# Nanobody mutations against a GIY-YIG nuclease family protein

The target was a GIY-YIG nuclease family protein: MAYVYILRCRDGTYYTGYTTDLERRVKEHNRGTAARYTRGRTPVELVYFEECSSRELAMQREAAIKRLNRRQKESLIRKGYPSGSR

The starting nanobody, numbered sequentially along its chain, was: QVQLQESGGGLVQPGGSLRLSCAASGFTFRIIAMSWVRQAPGEGREWVSTIYPISGATYYADSVKGRFTIARDNVKNTLYLLMDSLKSDDTAVYYCARLAFGPSLKRYWGQGTQVTVSS

In silico complex, binder last:
Amino acid sequence: MAYVYILRCRDGTYYTGYTTDLERRVKEHNRGTAARYTRGRTPVELVYFEECSSRELAMQREAAIKRLNRRQKESLIRKGYPSGSR
Amino acid sequence: QVQLQESGGGLVQPGGSLRLSCAASGFTFRIIAMSWVRQAPGEGREWVSTIYPISGATYYADSVKGRFTIARDNVKNTLYLLMDSLKSDDTAVYYCARLAFGPSLKRYWGQGTQVTVSS
Repeated sequence: MAYVYILRCRDGTYYTGYTTDLERRVKEHNRGTAARYTRGRTPVELVYFEECSSRELAMQREAAIKRLNRRQKESLIRKGYPSGSR
Repeated sequence: QVQLQESGGGLVQPGGSLRLSCAASGFTFRIIAMSWVRQAPGEGREWVSTIYPISGATYYADSVKGRFTIARDNVKNTLYLLMDSLKSDDTAVYYCARLAFGPSLKRYWGQGTQVTVSS
């Protein structure tokens, strides 16, 4: 089981990644030991995630999400809210 | 296994107040955003509010903004909704939900708690 995820950084920017352990990875980002981009932008907060059945699918999905502009990412994040709009 | 259990619903007069609680287990509550949704008779589910655990940021539907307050206790793994100035339009079953995945959303819902606002 793998996850693709979006973090919101302290400066309001977004970071996309994948992991097999969401809790560990969020902690690593907040400790400044996960990625150079987020190291200077803590605290970061998990705002979106998806389960993927394989690492390969998670990597493909991560690449797709990284190509989204800010407005598209925000739309994706909002779709994760448990609403009747789906 | 994810479990969400709502409580605190009841019958209240217009203008009244209620506090809903949701006990959560089976996932890492302290890193995951939580929401309240509601469903009135014969209608679809309506998003009410969301709270993020780290920043504490809160978001509200326009229909409840200024009247409802969402809160969380990351030590007790409990989500709250404080509802003030209740109106008949607030009558619904209220559900606690954790952040859902998209685009193939997996949603985890509680059993719901009934809130009835009647004169």

Every structure and outcome described here was predicted by computer, and none was measured.

1. We begin with p.Arg107Pro in the binder's CDR3 loop, where the arginine had no steady contact with the target. Computed scoring placed the mutation about level with the starting design, which remained the running best. Proline made no steady contact either, so there was probably little to lose here in this design.

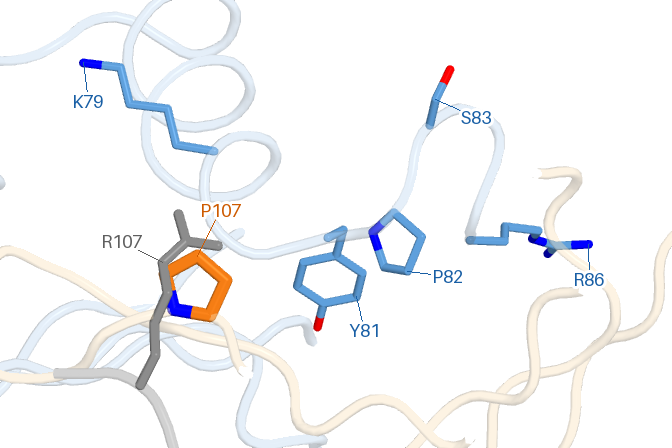
Binder p.Arg107Pro, with the old side chain gray, the new one orange, and target residues including Lys79, Tyr81 and Pro82 blue. Each close-up shows one of several predicted models, with close polar atoms joined by dashes; the text goes by what most predictions agree on, which may be fewer bonds.

2. Next, p.Ile31Val in CDR1 came with p.Leu105Val in CDR3. Ile31 had rested against the target's helical Leu22 and Glu23, while Leu105 had no lasting partner. The pair's predicted affinity roughly equalled that of the running best, and neither was kept. Val31 touched target Glu23 and Val26, and Val105 reached target Glu51, so gains and losses may have balanced.

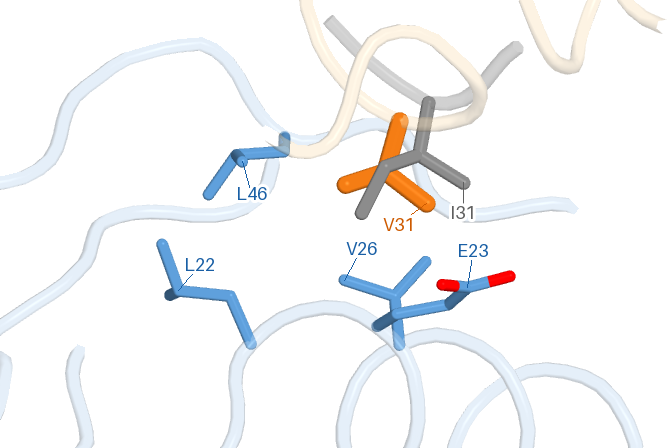
Binder p.Ile31Val beside target Leu22, Glu23, Val26 and Leu46.

3. In CDR2, p.Ser55Thr replaced a serine that hydrogen-bonded to target Glu45 through both backbone and side chain. The binder's modelled hold tightened, and this became the running best. Threonine kept both bonds and also packed against target Pro43 and Glu45. Its extra methyl group probably improved the fit without sacrificing the hydroxyl.

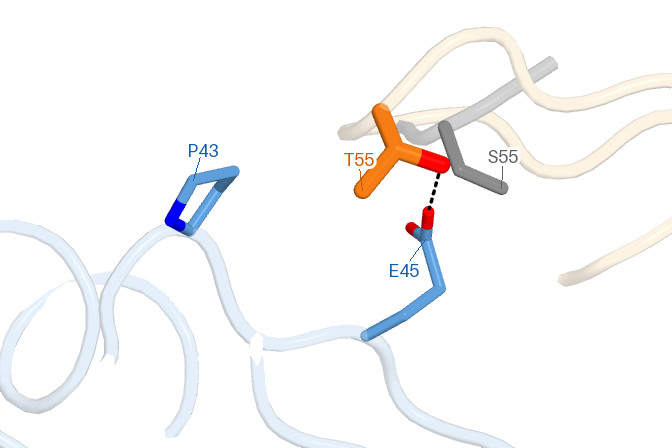
Binder p.Ser55Thr with target Pro43 and Glu45.

4. Nearby, p.Pro53His changed a CDR2 proline that only grazed target Glu45. Computed scoring put it far below the running best. No reliable bound arrangement emerged, so contacts could not explain the drop. Proline's rigid ring may have been shaping the loop.

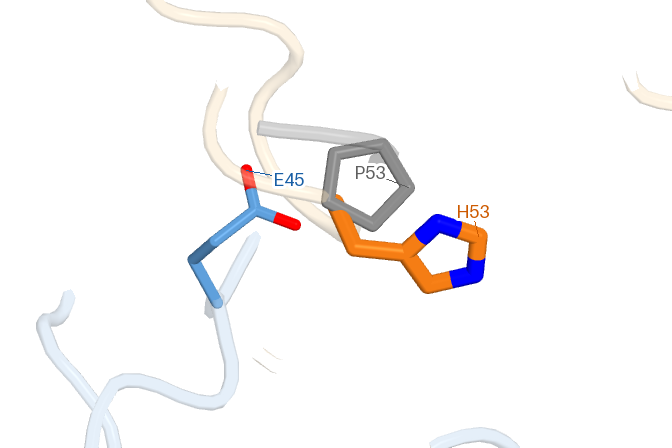
Binder p.Pro53His, laid onto the earlier design's pose, near target Glu45.

5. In CDR3, p.Phe101Leu removed a ring that lay against Phe49 on a target strand. The expected affinity about matched that of the running best, which stayed in place. Leucine only brushed Phe49, suggesting that the aromatic contact had brought little net benefit.

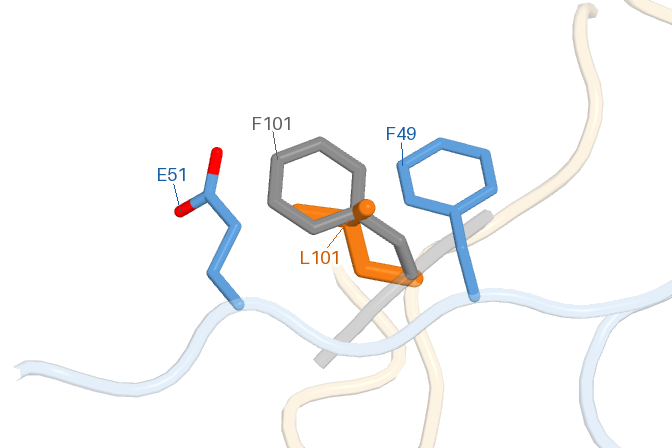
Binder p.Phe101Leu alongside target Phe49 and Glu51.

6. Back in CDR2, p.Tyr52Arg replaced a tyrosine that leaned on target Glu45 and Tyr81. The predicted hold on the target loosened. Arginine kept both contacts and formed a salt bridge with Glu45, but brought its positive charge close to target Arg8. Binder Ile54 also lost its backbone hydrogen bond and packing with Glu45. Repulsion and a disturbed loop probably outweighed the new bridge.

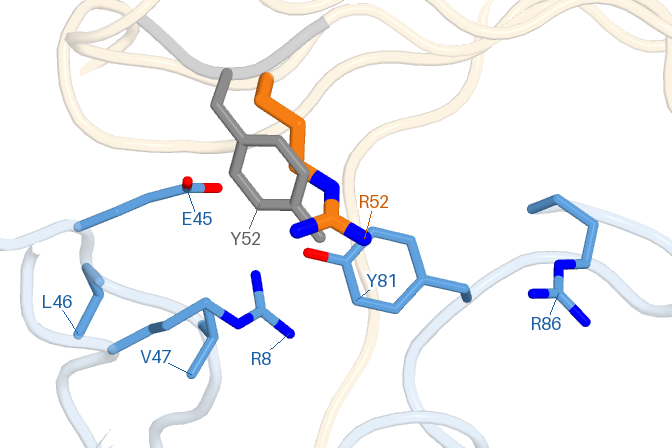
Binder p.Tyr52Arg among target Arg8, Glu45 and Tyr81.

7. This trial combined p.Thr28Pro in CDR1 with p.Tyr52Asp. Thr28 had touched target Glu23, and Tyr52 had touched target Glu45 and Tyr81. Scored against the target, the pair was predicted to fall far below the running best. The binder could not be placed with confidence, and this trial alone could not separate the two mutations.

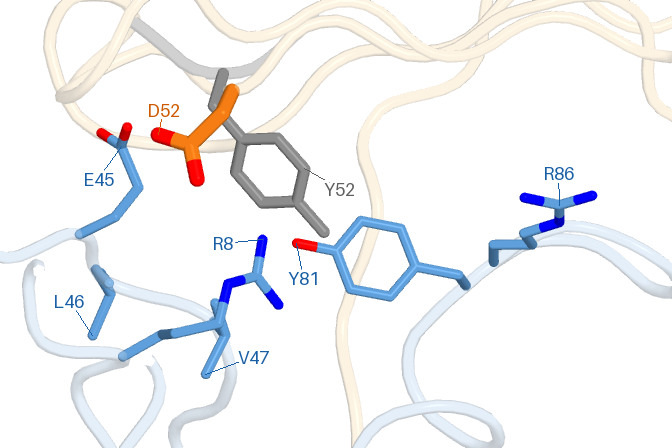
Binder p.Tyr52Asp, superimposed on the earlier design's pose, with target Arg8, Glu45 and Tyr81.

8. Then p.Tyr52Asp came alone, again removing the ring that met target Glu45 and Tyr81. Its computed affinity trailed that of the running best by a wide margin, with no dependable pose. Aspartate therefore sufficed for a large loss. Perhaps it was too short to replace the ring's packing, while still bringing negative charge near Glu45.

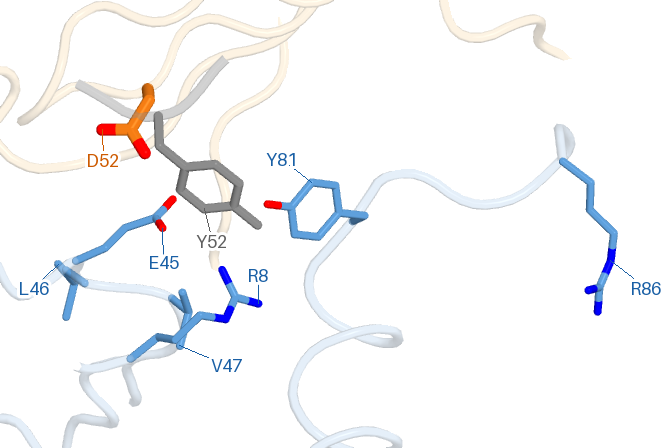
Binder p.Tyr52Asp near target Arg8, Glu45 and Tyr81.

9. In CDR1, p.Ile31Met altered the isoleucine then nestled against target Leu22, Glu23 and Leu46. The binder's modelled grip weakened. Methionine touched target Glu23 and Val26, just as valine had, so that shift alone did not explain the result. A long, flexible chain may have suited this patch less well than a compact, branched one.

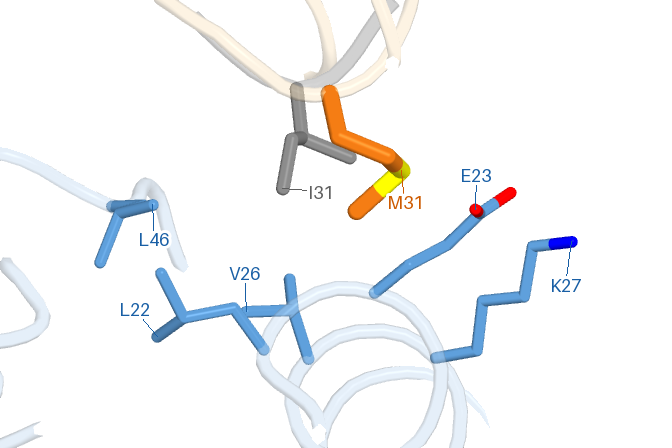
Binder p.Ile31Met with target Leu22, Glu23, Val26 and Leu46.

10. With p.Tyr52Val, a small hydrophobic residue replaced the CDR2 tyrosine lying against target Glu45 and Tyr81. Computed scoring left it far below the running best, and no trustworthy pose was found. Since valine is uncharged, the common problem with aspartate may have been a lack of reach.

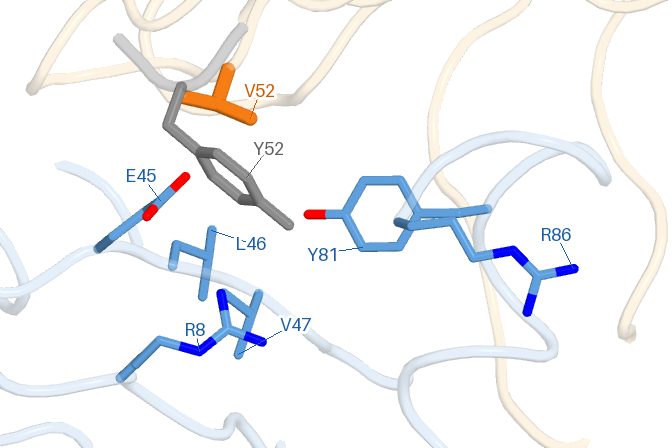
Binder p.Tyr52Val beside target Arg8, Glu45 and Tyr81.

11. Next came p.Arg30Ser with p.Tyr52Glu. In CDR1, Arg30 had formed a salt bridge with target Glu23 while sitting near the positive target Lys27; Tyr52 had packed against target Glu45 and Tyr81. The pair's predicted affinity exceeded that of the running best, and both were carried forward. Ser30 only skimmed Glu23, while Glu52 formed a salt bridge with target Arg8 and packed against Glu45 despite their like charges. Glutamate, one carbon longer than aspartate, may have reached Arg8 more easily, and serine may have relieved repulsion from Lys27. Neither mutation was tested alone, so neither could take the credit.

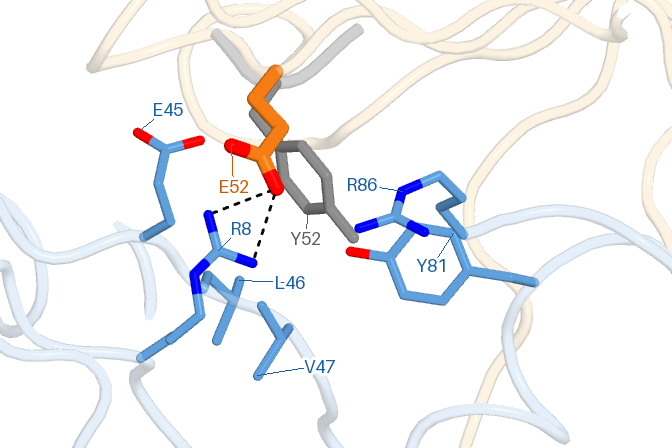
Binder p.Tyr52Glu among target Arg8, Glu45 and Tyr81.

12. The mutation p.Arg107Pro then returned, with Arg107 now hydrogen-bonded to the backbone of target Lys79 and Tyr81. The binder's expected hold slackened. Proline, which cannot donate such bonds, merely brushed target Pro82. A change that had been neutral earlier probably became costly because the arginine had acquired partners.

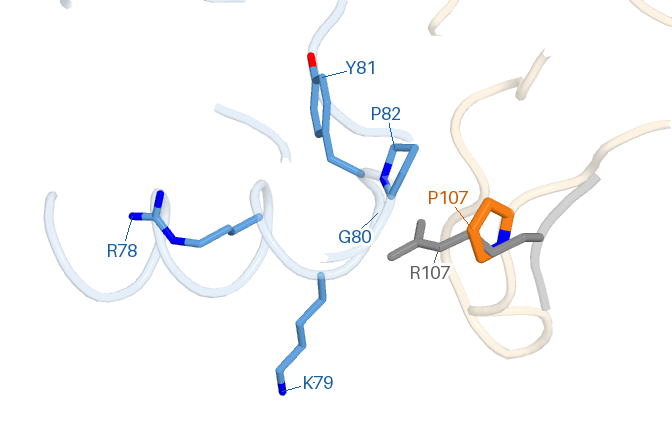
Binder p.Arg107Pro alongside target Lys79, Gly80, Tyr81 and Pro82.

13. Now p.Thr28Pro was tried alone, at the CDR1 threonine resting on target Glu23. Computed scoring placed it above the running best, and it was kept. Proline touched the same residue, so the contacts offered no explanation; it may have stiffened the loop in a useful shape. Its earlier pairing with p.Tyr52Asp had revealed no such benefit.

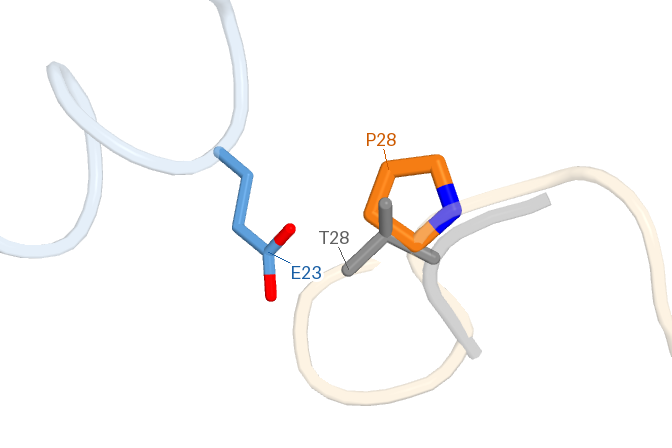
Binder p.Thr28Pro next to target Glu23.

14. Two CDR3 mutations followed, p.Leu99Ile and p.Gly102Ser. Leu99 had packed among target Val47, Phe49, Gly80 and Tyr81, and Gly102 had shared a backbone hydrogen bond with Phe49. The modelled affinity fell short of that of the running best. Ile99 retained only Tyr81, while Ser102 lost the bond and touched target Glu50. Either the altered branching or the loss of glycine's flexibility could have been responsible.

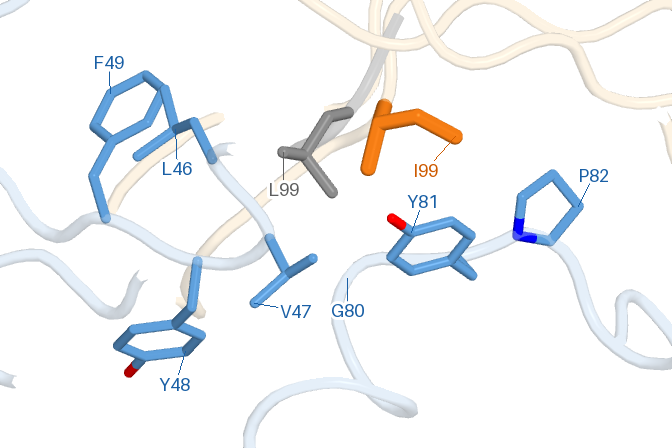
Binder p.Leu99Ile with target Val47, Phe49, Gly80 and Tyr81.

15. With p.Ile31Tyr, an aromatic ring replaced the CDR1 isoleucine, which now contacted target Leu22, Glu23 and Val26. The predicted hold loosened greatly. Tyrosine kept only Val26, and binder Glu52 lost its packing against target Glu45. The ring was probably too bulky to sit against this helix without shifting the binder.

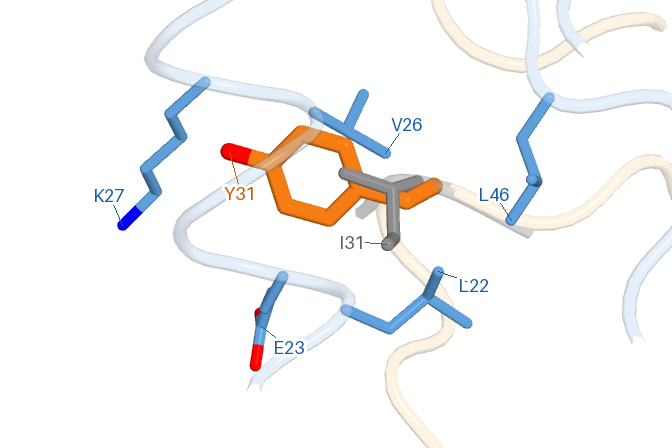
Binder p.Ile31Tyr beside target Leu22, Glu23 and Val26.

16. In CDR3, p.Phe101Gly removed a side chain that lay against target Phe49 and Glu51. Computed scoring put it ahead of the running best, which it replaced. Glycine hardly met Phe49, so direct contacts did not account for the gain. As with leucine, the ring seemed dispensable, and glycine's backbone freedom may have let the loop settle more comfortably.

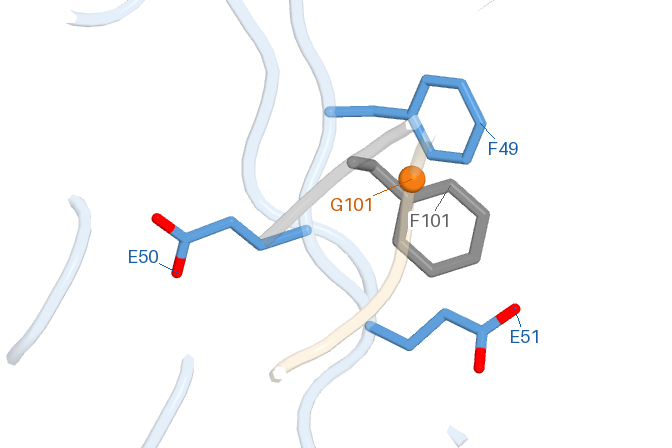
Binder p.Phe101Gly near target Phe49, Glu50 and Glu51.

17. This trial joined p.Thr55Val in CDR2 with p.Arg98Leu in CDR3. Thr55 had touched target Pro43 and hydrogen-bonded to target Glu45, while Arg98 had only grazed target Phe49. The expected affinity lagged far behind that of the running best. Valine, lacking a hydroxyl, kept the backbone bond to Glu45 but lost the side-chain bond. Leu98 still only grazed Phe49, and although binder Gly101 gained a backbone bond there, binder Leu99, Ala100 and Leu105 each lost some packing. The missing hydroxyl, a rearranged CDR3, or both may have caused the drop.

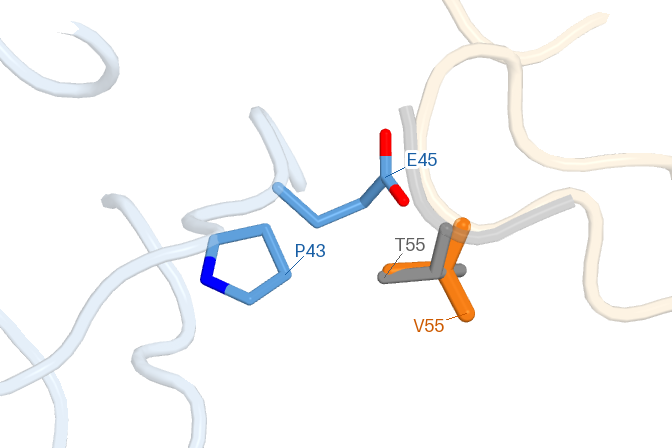
Binder p.Thr55Val with target Pro43 and Glu45.

The overall best design came from trial 16 and carried p.Thr28Pro, p.Arg30Ser, p.Tyr52Glu, p.Ser55Thr and p.Phe101Gly. It had a confidently modelled interface and was predicted to bind far better than the starting design.

Its sequence was: QVQLQESGGGLVQPGGSLRLSCAASGFPFSIIAMSWVRQAPGEGREWVSTIEPITGATYYADSVKGRFTIARDNVKNTLYLLMDSLKSDDTAVYYCARLAGGPSLKRYWGQGTQVTVSS

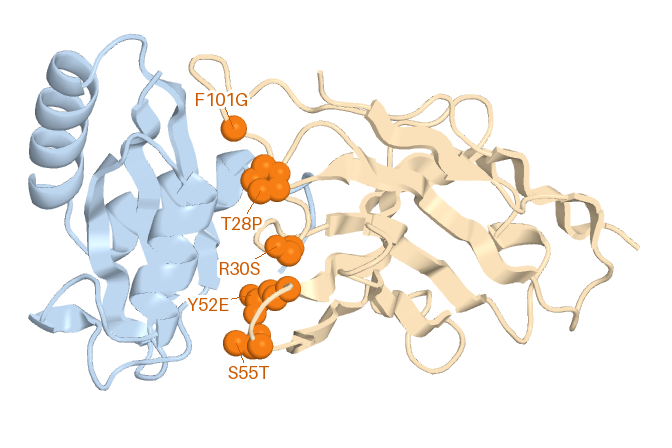
The whole final complex, with the target pale blue, the binder pale orange, and side chains that differ from the start as orange spheres.

So what did this target want from a binder? Against its helix at Leu22, Glu23 and Val26, the predictions favored a compact, branched hydrophobic residue at binder position 31, with proline at 28. Around target Arg8, Pro43 and Glu45, they favored binder Pro53, the hydroxyl and methyl of Thr55, and Glu52, which was tested only together with Ser30.

Along the target's Val47 and Phe49 and its stretch from Lys79 to Tyr81, the favored CDR3 combined Leu99 for packing, Ala100 and Arg107 for hydrogen bonds to the target backbone, and glycine at 101. The binder's framework also met the target's tail, with Val37 and Trp47 against Pro82 and Asp62 bridging to Arg86, although these positions were never varied.

On the binder, the predictions argued against short or positive side chains at 52, long or bulky ones at 31, histidine at 53, and proline at 107 once that arginine was engaged. They also disfavored the paired changes at 99 and 102 and at 55 and 98, without showing which member of each pair mattered.